# An antibody Fv against a bacterial DUF4382 domain-containing protein

Target sequence, possibly a single domain of the protein: MHLDFAVVSDYALVDQAGKISVLGIFQHIWVQQFPAMHPRLHLVLRLKGKRTEIGEHGVQIHLADEQGIEILGGSGQVSFAEPPAGVVDIEAAAILVFDVPFPHPGLYRFQITIDGEEKATVPITVSQVPAGGGGGGGREQQTPLN

Starting Fv: VH: EVQLQQSGPELVQPGASVKISCKTSGYTLTDYQMHWVKQSHGKSLEWIGGIDINNTLTSYKQSFKDKATLTVDKSSSTAYMELNSLTSEDSAVYYCATSSIDYWGQGTLVTVSA VL: DILLTQSPAILSVSPGERVSFSCRASQSIYMMLHWFQQRINGSPRLLIEYASELASGIPSRFSGSGSGTDFTLTINSVESEDIADYYCQQKFIFPMTFGSGTKLEIK

Predicted structure:
Amino acid sequence: MHLDFAVVSDYALVDQAGKISVLGIFQHIWVQQFPAMHPRLHLVLRLKGKRTEIGEHGVQIHLADEQGIEILGGSGQVSFAEPPAGVVDIEAAAILVFDVPFPHPGLYRFQITIDGEEKATVPITVSQVPAGGGGGGGREQQTPLN
Amino acid sequence: EVQLQQSGPELVQPGASVKISCKTSGYTLTDYQMHWVKQSHGKSLEWIGGIDINNTLTSYKQSFKDKATLTVDKSSSTAYMELNSLTSEDSAVYYCATSSIDYWGQGTLVTVSA
Amino acid sequence: DILLTQSPAILSVSPGERVSFSCRASQSIYMMLHWFQQRINGSPRLLIEYASELASGIPSRFSGSGSGTDFTLTINSVESEDIADYYCQQKFIFPMTFGSGTKLEIK
């Protein structure tokens, strides 16, 4: 079993056909002051596996700062359901929503462990906006391509 | 506006199981987690566990791992909690709540007759 | 697990008085504390999120303050509809935990 991708975003959903939509993928947050809080941060996971992996698998998710100090964490189980007839590989999606405190600027990392094995690390950089900037804490960081 | 409608009160015998439903209406639920909370005798609230609406990830408080089973039926926008091997200590009001704990169901009273 | 200690267990005040509810966390939770109201036979209702942010539709007589380990909910002028139990809550570190509650009684 492996993670096909793991990202942080503004929004995500899985439709009735099982297709994943992810809106506003980011790796950078600008806040007005610290400590800050980013409400409803989406962590989106797409898992892939073989039919022999149908069932439950242990998961641990931890967010830590650059010094390794844990900000939040938890454990649970991920389930692969039986796929439709004729489908060889199985996939699942998990959308996790967190209210995340950021005590200080710097690099933070989500660490995702499945069945005791690290599968992904998702970085987030958090910076203070320059004086006179607008907006509240927890700013979306999509930079326009133009 | 999000609304959570729970199934009605249950009177059950010790050793039985009960399955509580929580149906969500209003805005879409495809990206929501559902949480379940126990309140004994109108006292402290205790988190039981949570499940993502896509039925992929579950998490339980350790004391409820062998007591509660959480599931979701996406097609009906309904979350379920099953409580097994009921005892008098399981008599309580049980709530479902959204991922931010800002919307709550009306509660389901479970009474386990001694 | 993060223990939330609420005091006192019961507050009895006259209408129009200012009242304050205390919540202490067993470790720093920054500003990640929320306050709920539960009227008799009702579900919990969010009042304050992130220690000091008033939830939508909540009267301005409610306010919250504090950070780290010590938090306060305040009602500037108590009204009869404020008769309820009040709980603090954190979801910063799982498992989520709630305080034992403070009952507000009107004279």

The site lay mostly on target strands. Heavy-chain CDR-H2 ran alongside target S75–S79 and reached V14 and A93–L96, while the light-chain loops covered target P35, M37, I71, D99, P101 and P103. Residues are numbered sequentially along each chain, not by an antibody scheme.

All structures and outcomes here were predicted, and no binding was measured. Each variant was built on, and compared with, the best design so far, called the working design.

## The heavy-chain loops and the target strands

With heavy-chain T30M, N54I and T56Y, the first variant ranked far below the starting design. T30 had made no steady contact, N54 had rested against target V14, and T56 had hydrogen-bonded to the backbones of target S79 and A93. The variant could not be placed reliably. Tyrosine may have been too bulky for the threonine's site, but the changes cannot be separated.

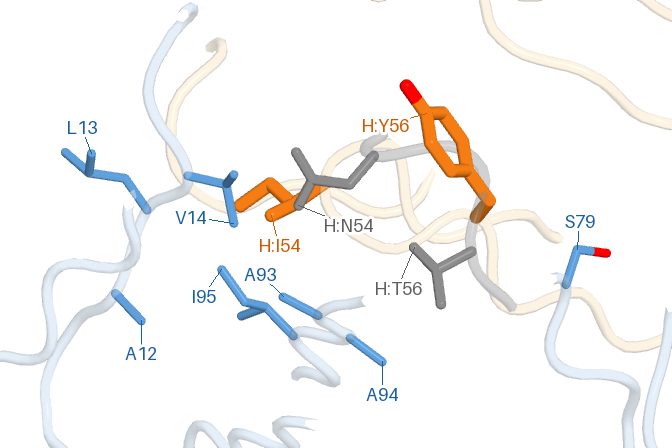
Heavy-chain T56Y and N54I overlaid on the earlier pose near target V14, S79 and A93, with old side chains gray, new ones orange and target residues blue. These views use one predicted model apiece and draw its polar contacts as dashes; only those that persist from model to model count as bonds in the text.

Heavy-chain N54G alone ranked lower. Glycine only grazed target V14, suggesting that the asparagine side chain supplied useful packing or steadied the loop.

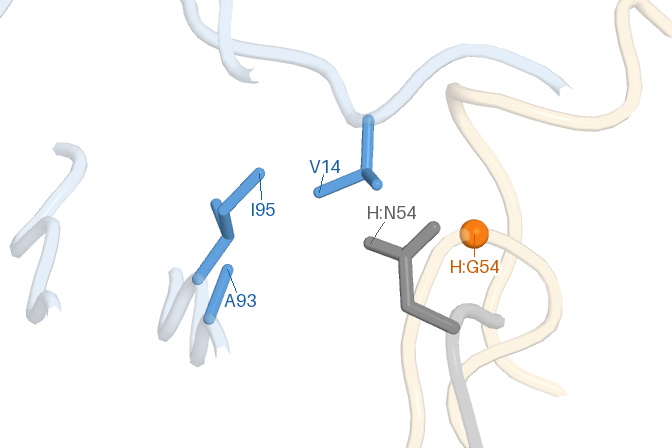
Heavy-chain N54G beside target V14, A93 and I95.

Heavy-chain D52R made binding far less likely, by the model. The aspartate had only brushed target A93, yet the variant had no dependable pose. A long, positive side chain probably fitted poorly against this largely hydrophobic strand.

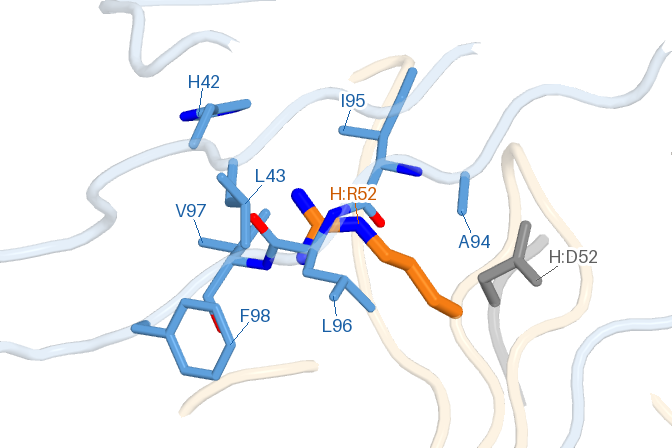
Heavy-chain D52R overlaid on the earlier pose near target H42 and A94–F98.

Heavy-chain Q33I and D52V, combined with light-chain F92Y, also ranked far worse. Q33 had lain at the fringe of target I95–V97, and F92 against target I71 and P101. The pose became uncertain, and no single change can be blamed, although both replacements of D52 had now accompanied a large drop.

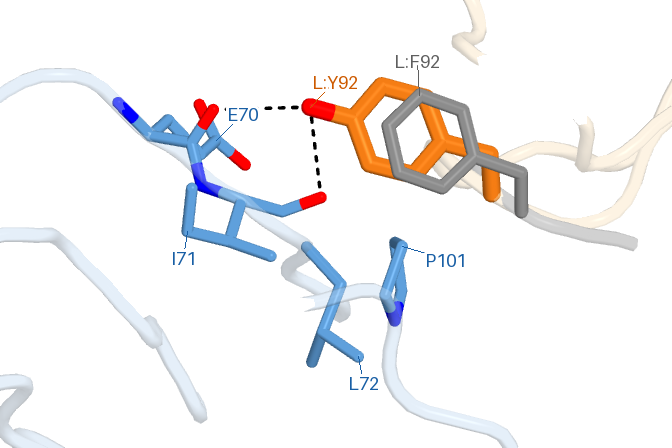
Light-chain F92Y near target I71, L72 and P101.

The heavy-chain L57T variant scored far below the working design. Leucine had lain against target V78 and L96, and with threonine no convincing complex emerged. The shorter, more polar side chain presumably left this hydrophobic patch unfilled.

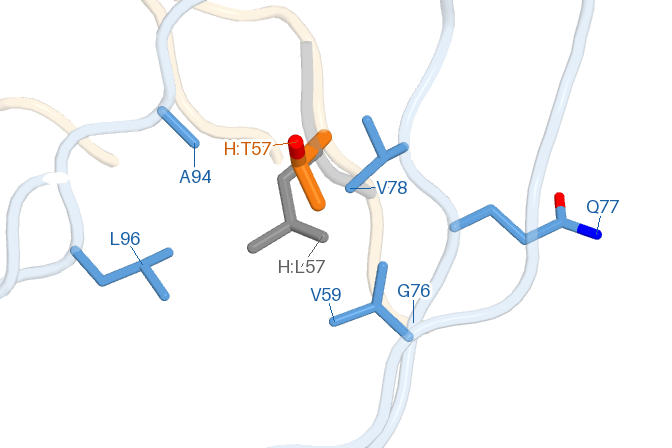
Heavy-chain L57T overlaid on the earlier pose near target V59, V78 and L96.

Together, heavy-chain D31N, N54G and T56S ranked far lower. D31 had made no steady contact, whereas the other changes trimmed side chains facing target V14, A93 and A94. Placement was again unreliable. The drop exceeded that of N54G alone, implicating one or both of its companions.

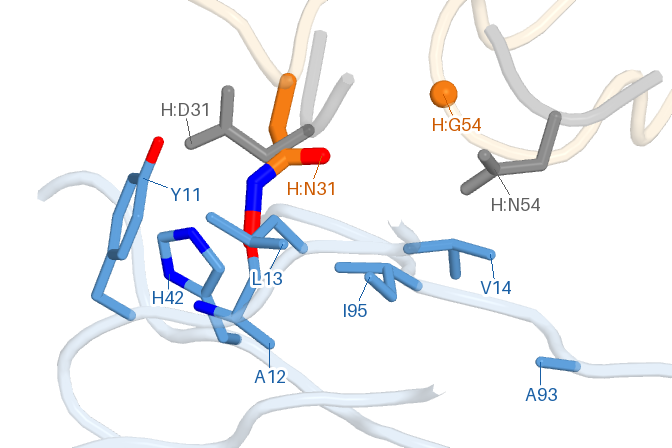
Heavy-chain D31N and N54G near target A12, V14, H42 and I95.

Heavy-chain D31Y, N54Y and T58I gave a variant less likely to bind, by the model. Y31 gained packing against target I95 and V97, Y54 added a hydrogen bond to the target V14 backbone, and I58 kept the backbone pairing with target Q77. These contacts do not explain the decline.

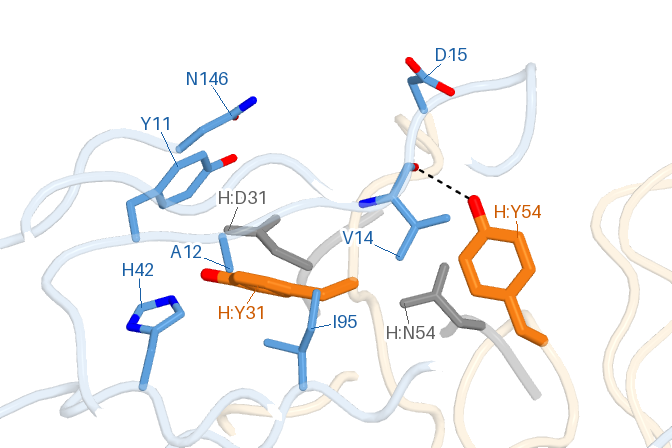
Heavy-chain D31Y and N54Y near target V14, H42 and I95.

Heavy-chain T28Y left the ranking about the same. Neither side chain engaged the target steadily, and a new contact between light-chain Y30 and target P35 brought no evident benefit.

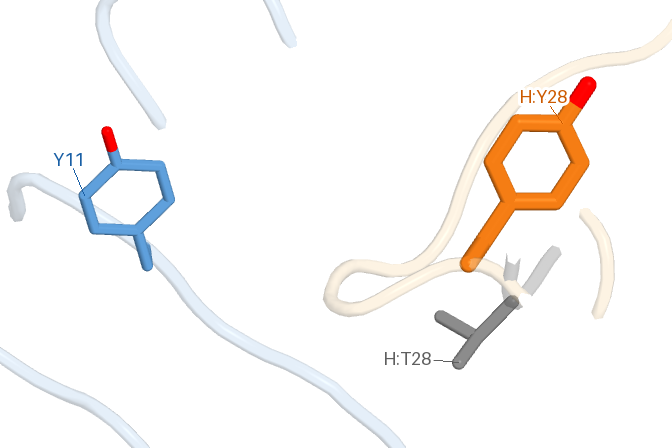
Heavy-chain T28Y near target Y11.

Pairing heavy-chain Y32W with N54V ranked worse. Tryptophan lost the tyrosine's faint contact with target R40, while valine still met target V14. Light-chain F94 gained contact with target G74 and light-chain M32 lost target M37, hinting at a shift across the interface. The starting design remained the working design.

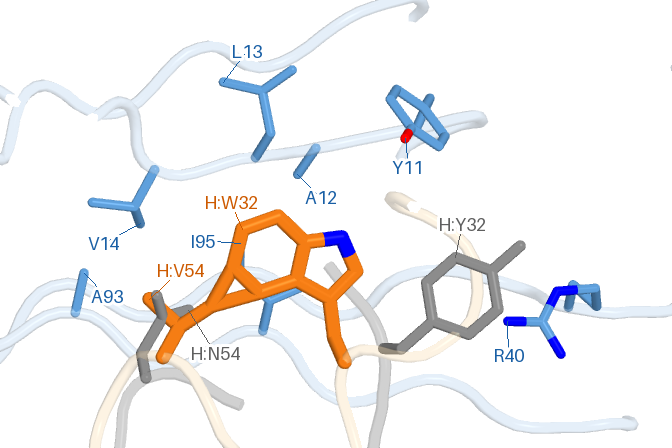
Heavy-chain Y32W and N54V near target V14, R40 and I95.

## The light-chain loops, from target I71 to P103

Light-chain F92S, in CDR-L3, ranked far higher and became the working design. Serine gave up the ring's contacts with target I71 and P101, but its backbone now hydrogen-bonded to that of target G73, and light-chain Y30 reached target I71. The aromatic ring had probably kept the loop from pairing with the target strand.

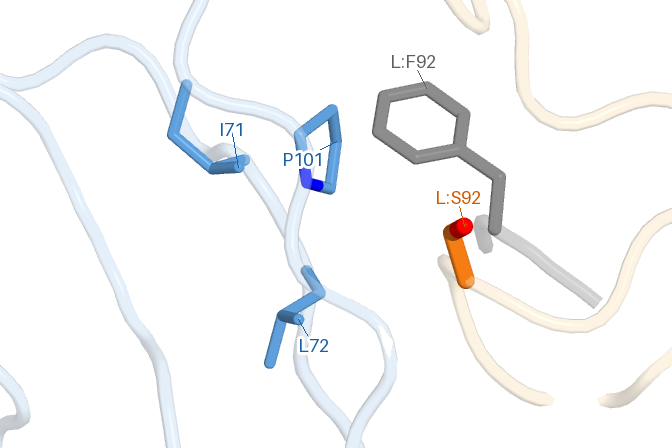
Light-chain F92S beside target I71, L72 and P101.

Adding light-chain Y30F and S92L scored above the serine design, and both changes were carried forward. F30 retained the contacts with target I71, P101 and P103. L92 kept the backbone bond to target G73 while nestling against I71, L72 and P101. Leucine thus appeared to offer hydrophobic packing without obstructing the backbone, although this variant did not isolate its effect.

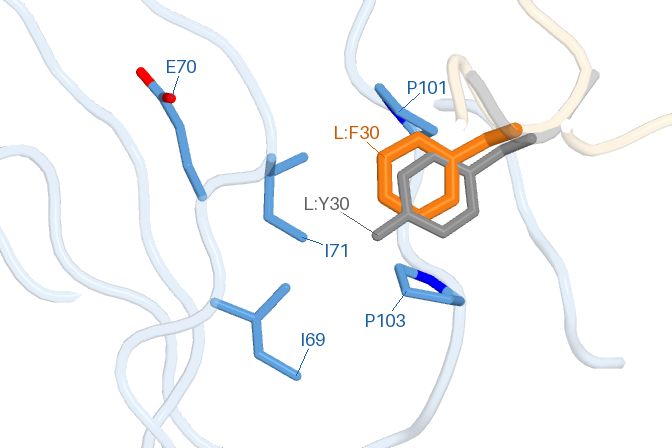
Light-chain Y30F beside target I71, P101 and P103.

Heavy-chain S99N with light-chain L92R ranked lower. N99, at a previously unengaged position, bonded to the target V97 backbone. R92 kept the bond to target G73 but exchanged leucine's packing for hydrogen bonds to the target E70 and I71 backbones. Light-chain M32 also lost target M37, while heavy-chain L57 gained target V59. The polar gains may not have repaid the lost hydrophobic contact.

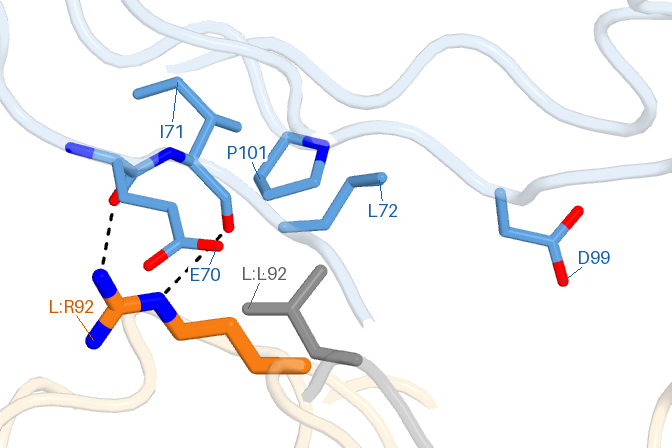
Light-chain L92R near target E70, I71, L72 and P101.

The variant with heavy-chain S100R and light-chain Y50E ranked level with the working design and was not kept. R100 pressed against the like-charged target R40, which serine had scarcely reached. E50 still touched target M37 but replaced tyrosine's hydrogen bond to target D99 with another like-charge approach, and the salt bridge from light-chain K91 to target D99 disappeared. The contacts leave this tolerance unexplained.

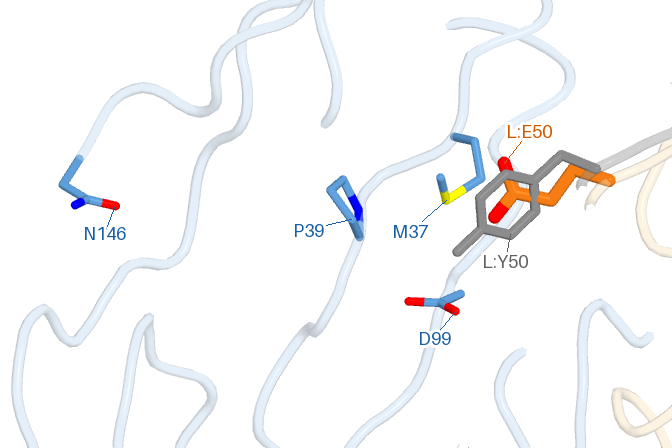
Light-chain Y50E near target M37 and D99.

## CDR-H1, CDR-H2 and CDR-L1

With heavy-chain D31N, Q33M and L57F, the Fv was more likely to bind, by the model, and this became the working design. D31 had by then formed a salt bridge with target R40. N31 instead hydrogen-bonded to target A12, R40 and H42 and lay against I95. Heavy-chain L29 gained a backbone bond to target Y11, while heavy-chain Y32 lost its contacts with target A12 and H42.

Heavy-chain F57 covered target V59 and G76 as well as the L96 that leucine had touched, and position 33 made no steady contact before or after. The polar network and the broader hydrophobic cover are both plausible causes, but neither was tested alone.

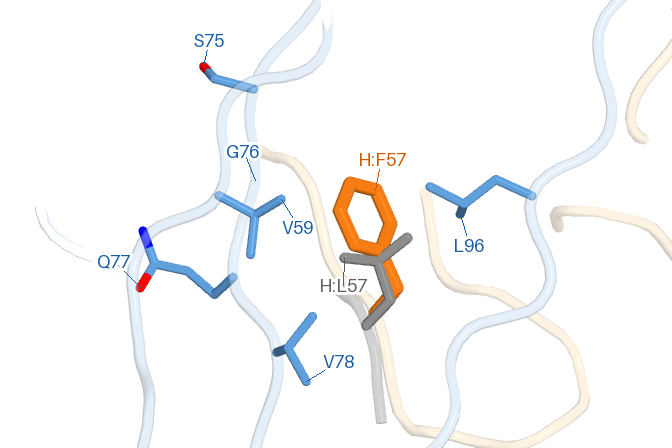
Heavy-chain L57F beside target V59, G76 and L96.

Heavy-chain T30L and F57Y, together with light-chain I93V, ranked worse. Y57 preserved the ring's contacts, but L30 lost threonine's slight touch on target R40, and the shorter V93 no longer reached target E70 and L72. Heavy-chain L29 and N31 also lost their bonds to target Y11, A12 and R40, although heavy-chain Y32 gained target V97. Either the loosened CDR-H1 or the reduced CDR-L3 packing could account for the decline.

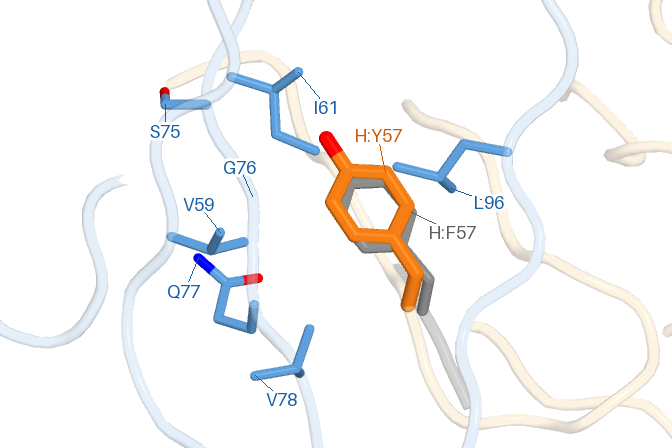
Heavy-chain F57Y beside target V59, G76 and L96.

The light-chain reversion F30Y scored about the same and was not adopted. Tyrosine kept the contacts with target I71, P101 and P103, and its added hydrogen bond to the target E70 backbone made no clear difference. This suggests that light-chain S92L had supplied most of the gain when it was paired with Y30F.

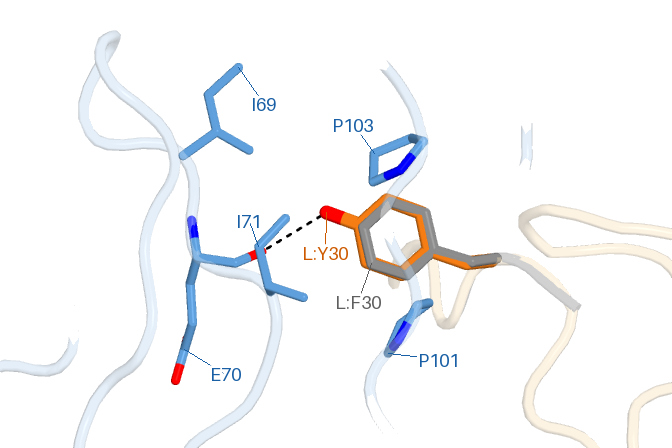
Light-chain F30Y beside target E70, I71, P101 and P103.

## The assembled interface

The best design carried heavy-chain D31N, Q33M and L57F and light-chain Y30F and F92L. It ranked far above the start, with a confidently predicted interface.

Final Fv: VH: EVQLQQSGPELVQPGASVKISCKTSGYTLTNYMMHWVKQSHGKSLEWIGGIDINNTFTSYKQSFKDKATLTVDKSSSTAYMELNSLTSEDSAVYYCATSSIDYWGQGTLVTVSA VL: DILLTQSPAILSVSPGERVSFSCRASQSIFMMLHWFQQRINGSPRLLIEYASELASGIPSRFSGSGSGTDFTLTINSVESEDIADYYCQQKLIFPMTFGSGTKLEIK

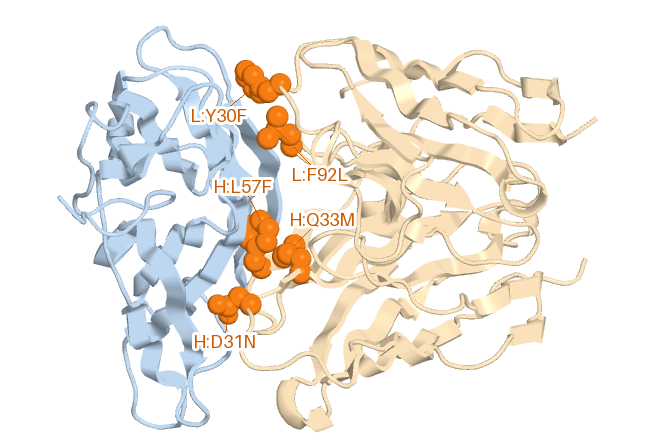
The final complex, with the target pale blue, the binder pale orange and the side chains that differ from the start as orange spheres.

The predictions favor a binder that pairs its backbone with the target's G73–S79 strand, through light-chain 92 and 94 at G73 and heavy-chain 56 and 58 at S79 and Q77. Hydrophobic side chains flank this pairing: leucine at light-chain 92, isoleucine at light-chain 93, phenylalanine or tyrosine at light-chain 30, and a large nonpolar residue at heavy-chain 57, over target V59 and L96. On the heavy chain, they favor keeping D52, N54 and T56 and, less certainly, placing asparagine at 31 near target A12, R40 and H42.

The predictions argue against an aromatic ring at light-chain 92, and possibly arginine there. On the heavy chain they disfavor threonine at 57, arginine at 52 and glycine at 54. Extra hydrogen bonds alone were a poor guide, since several variants gained them without ranking higher.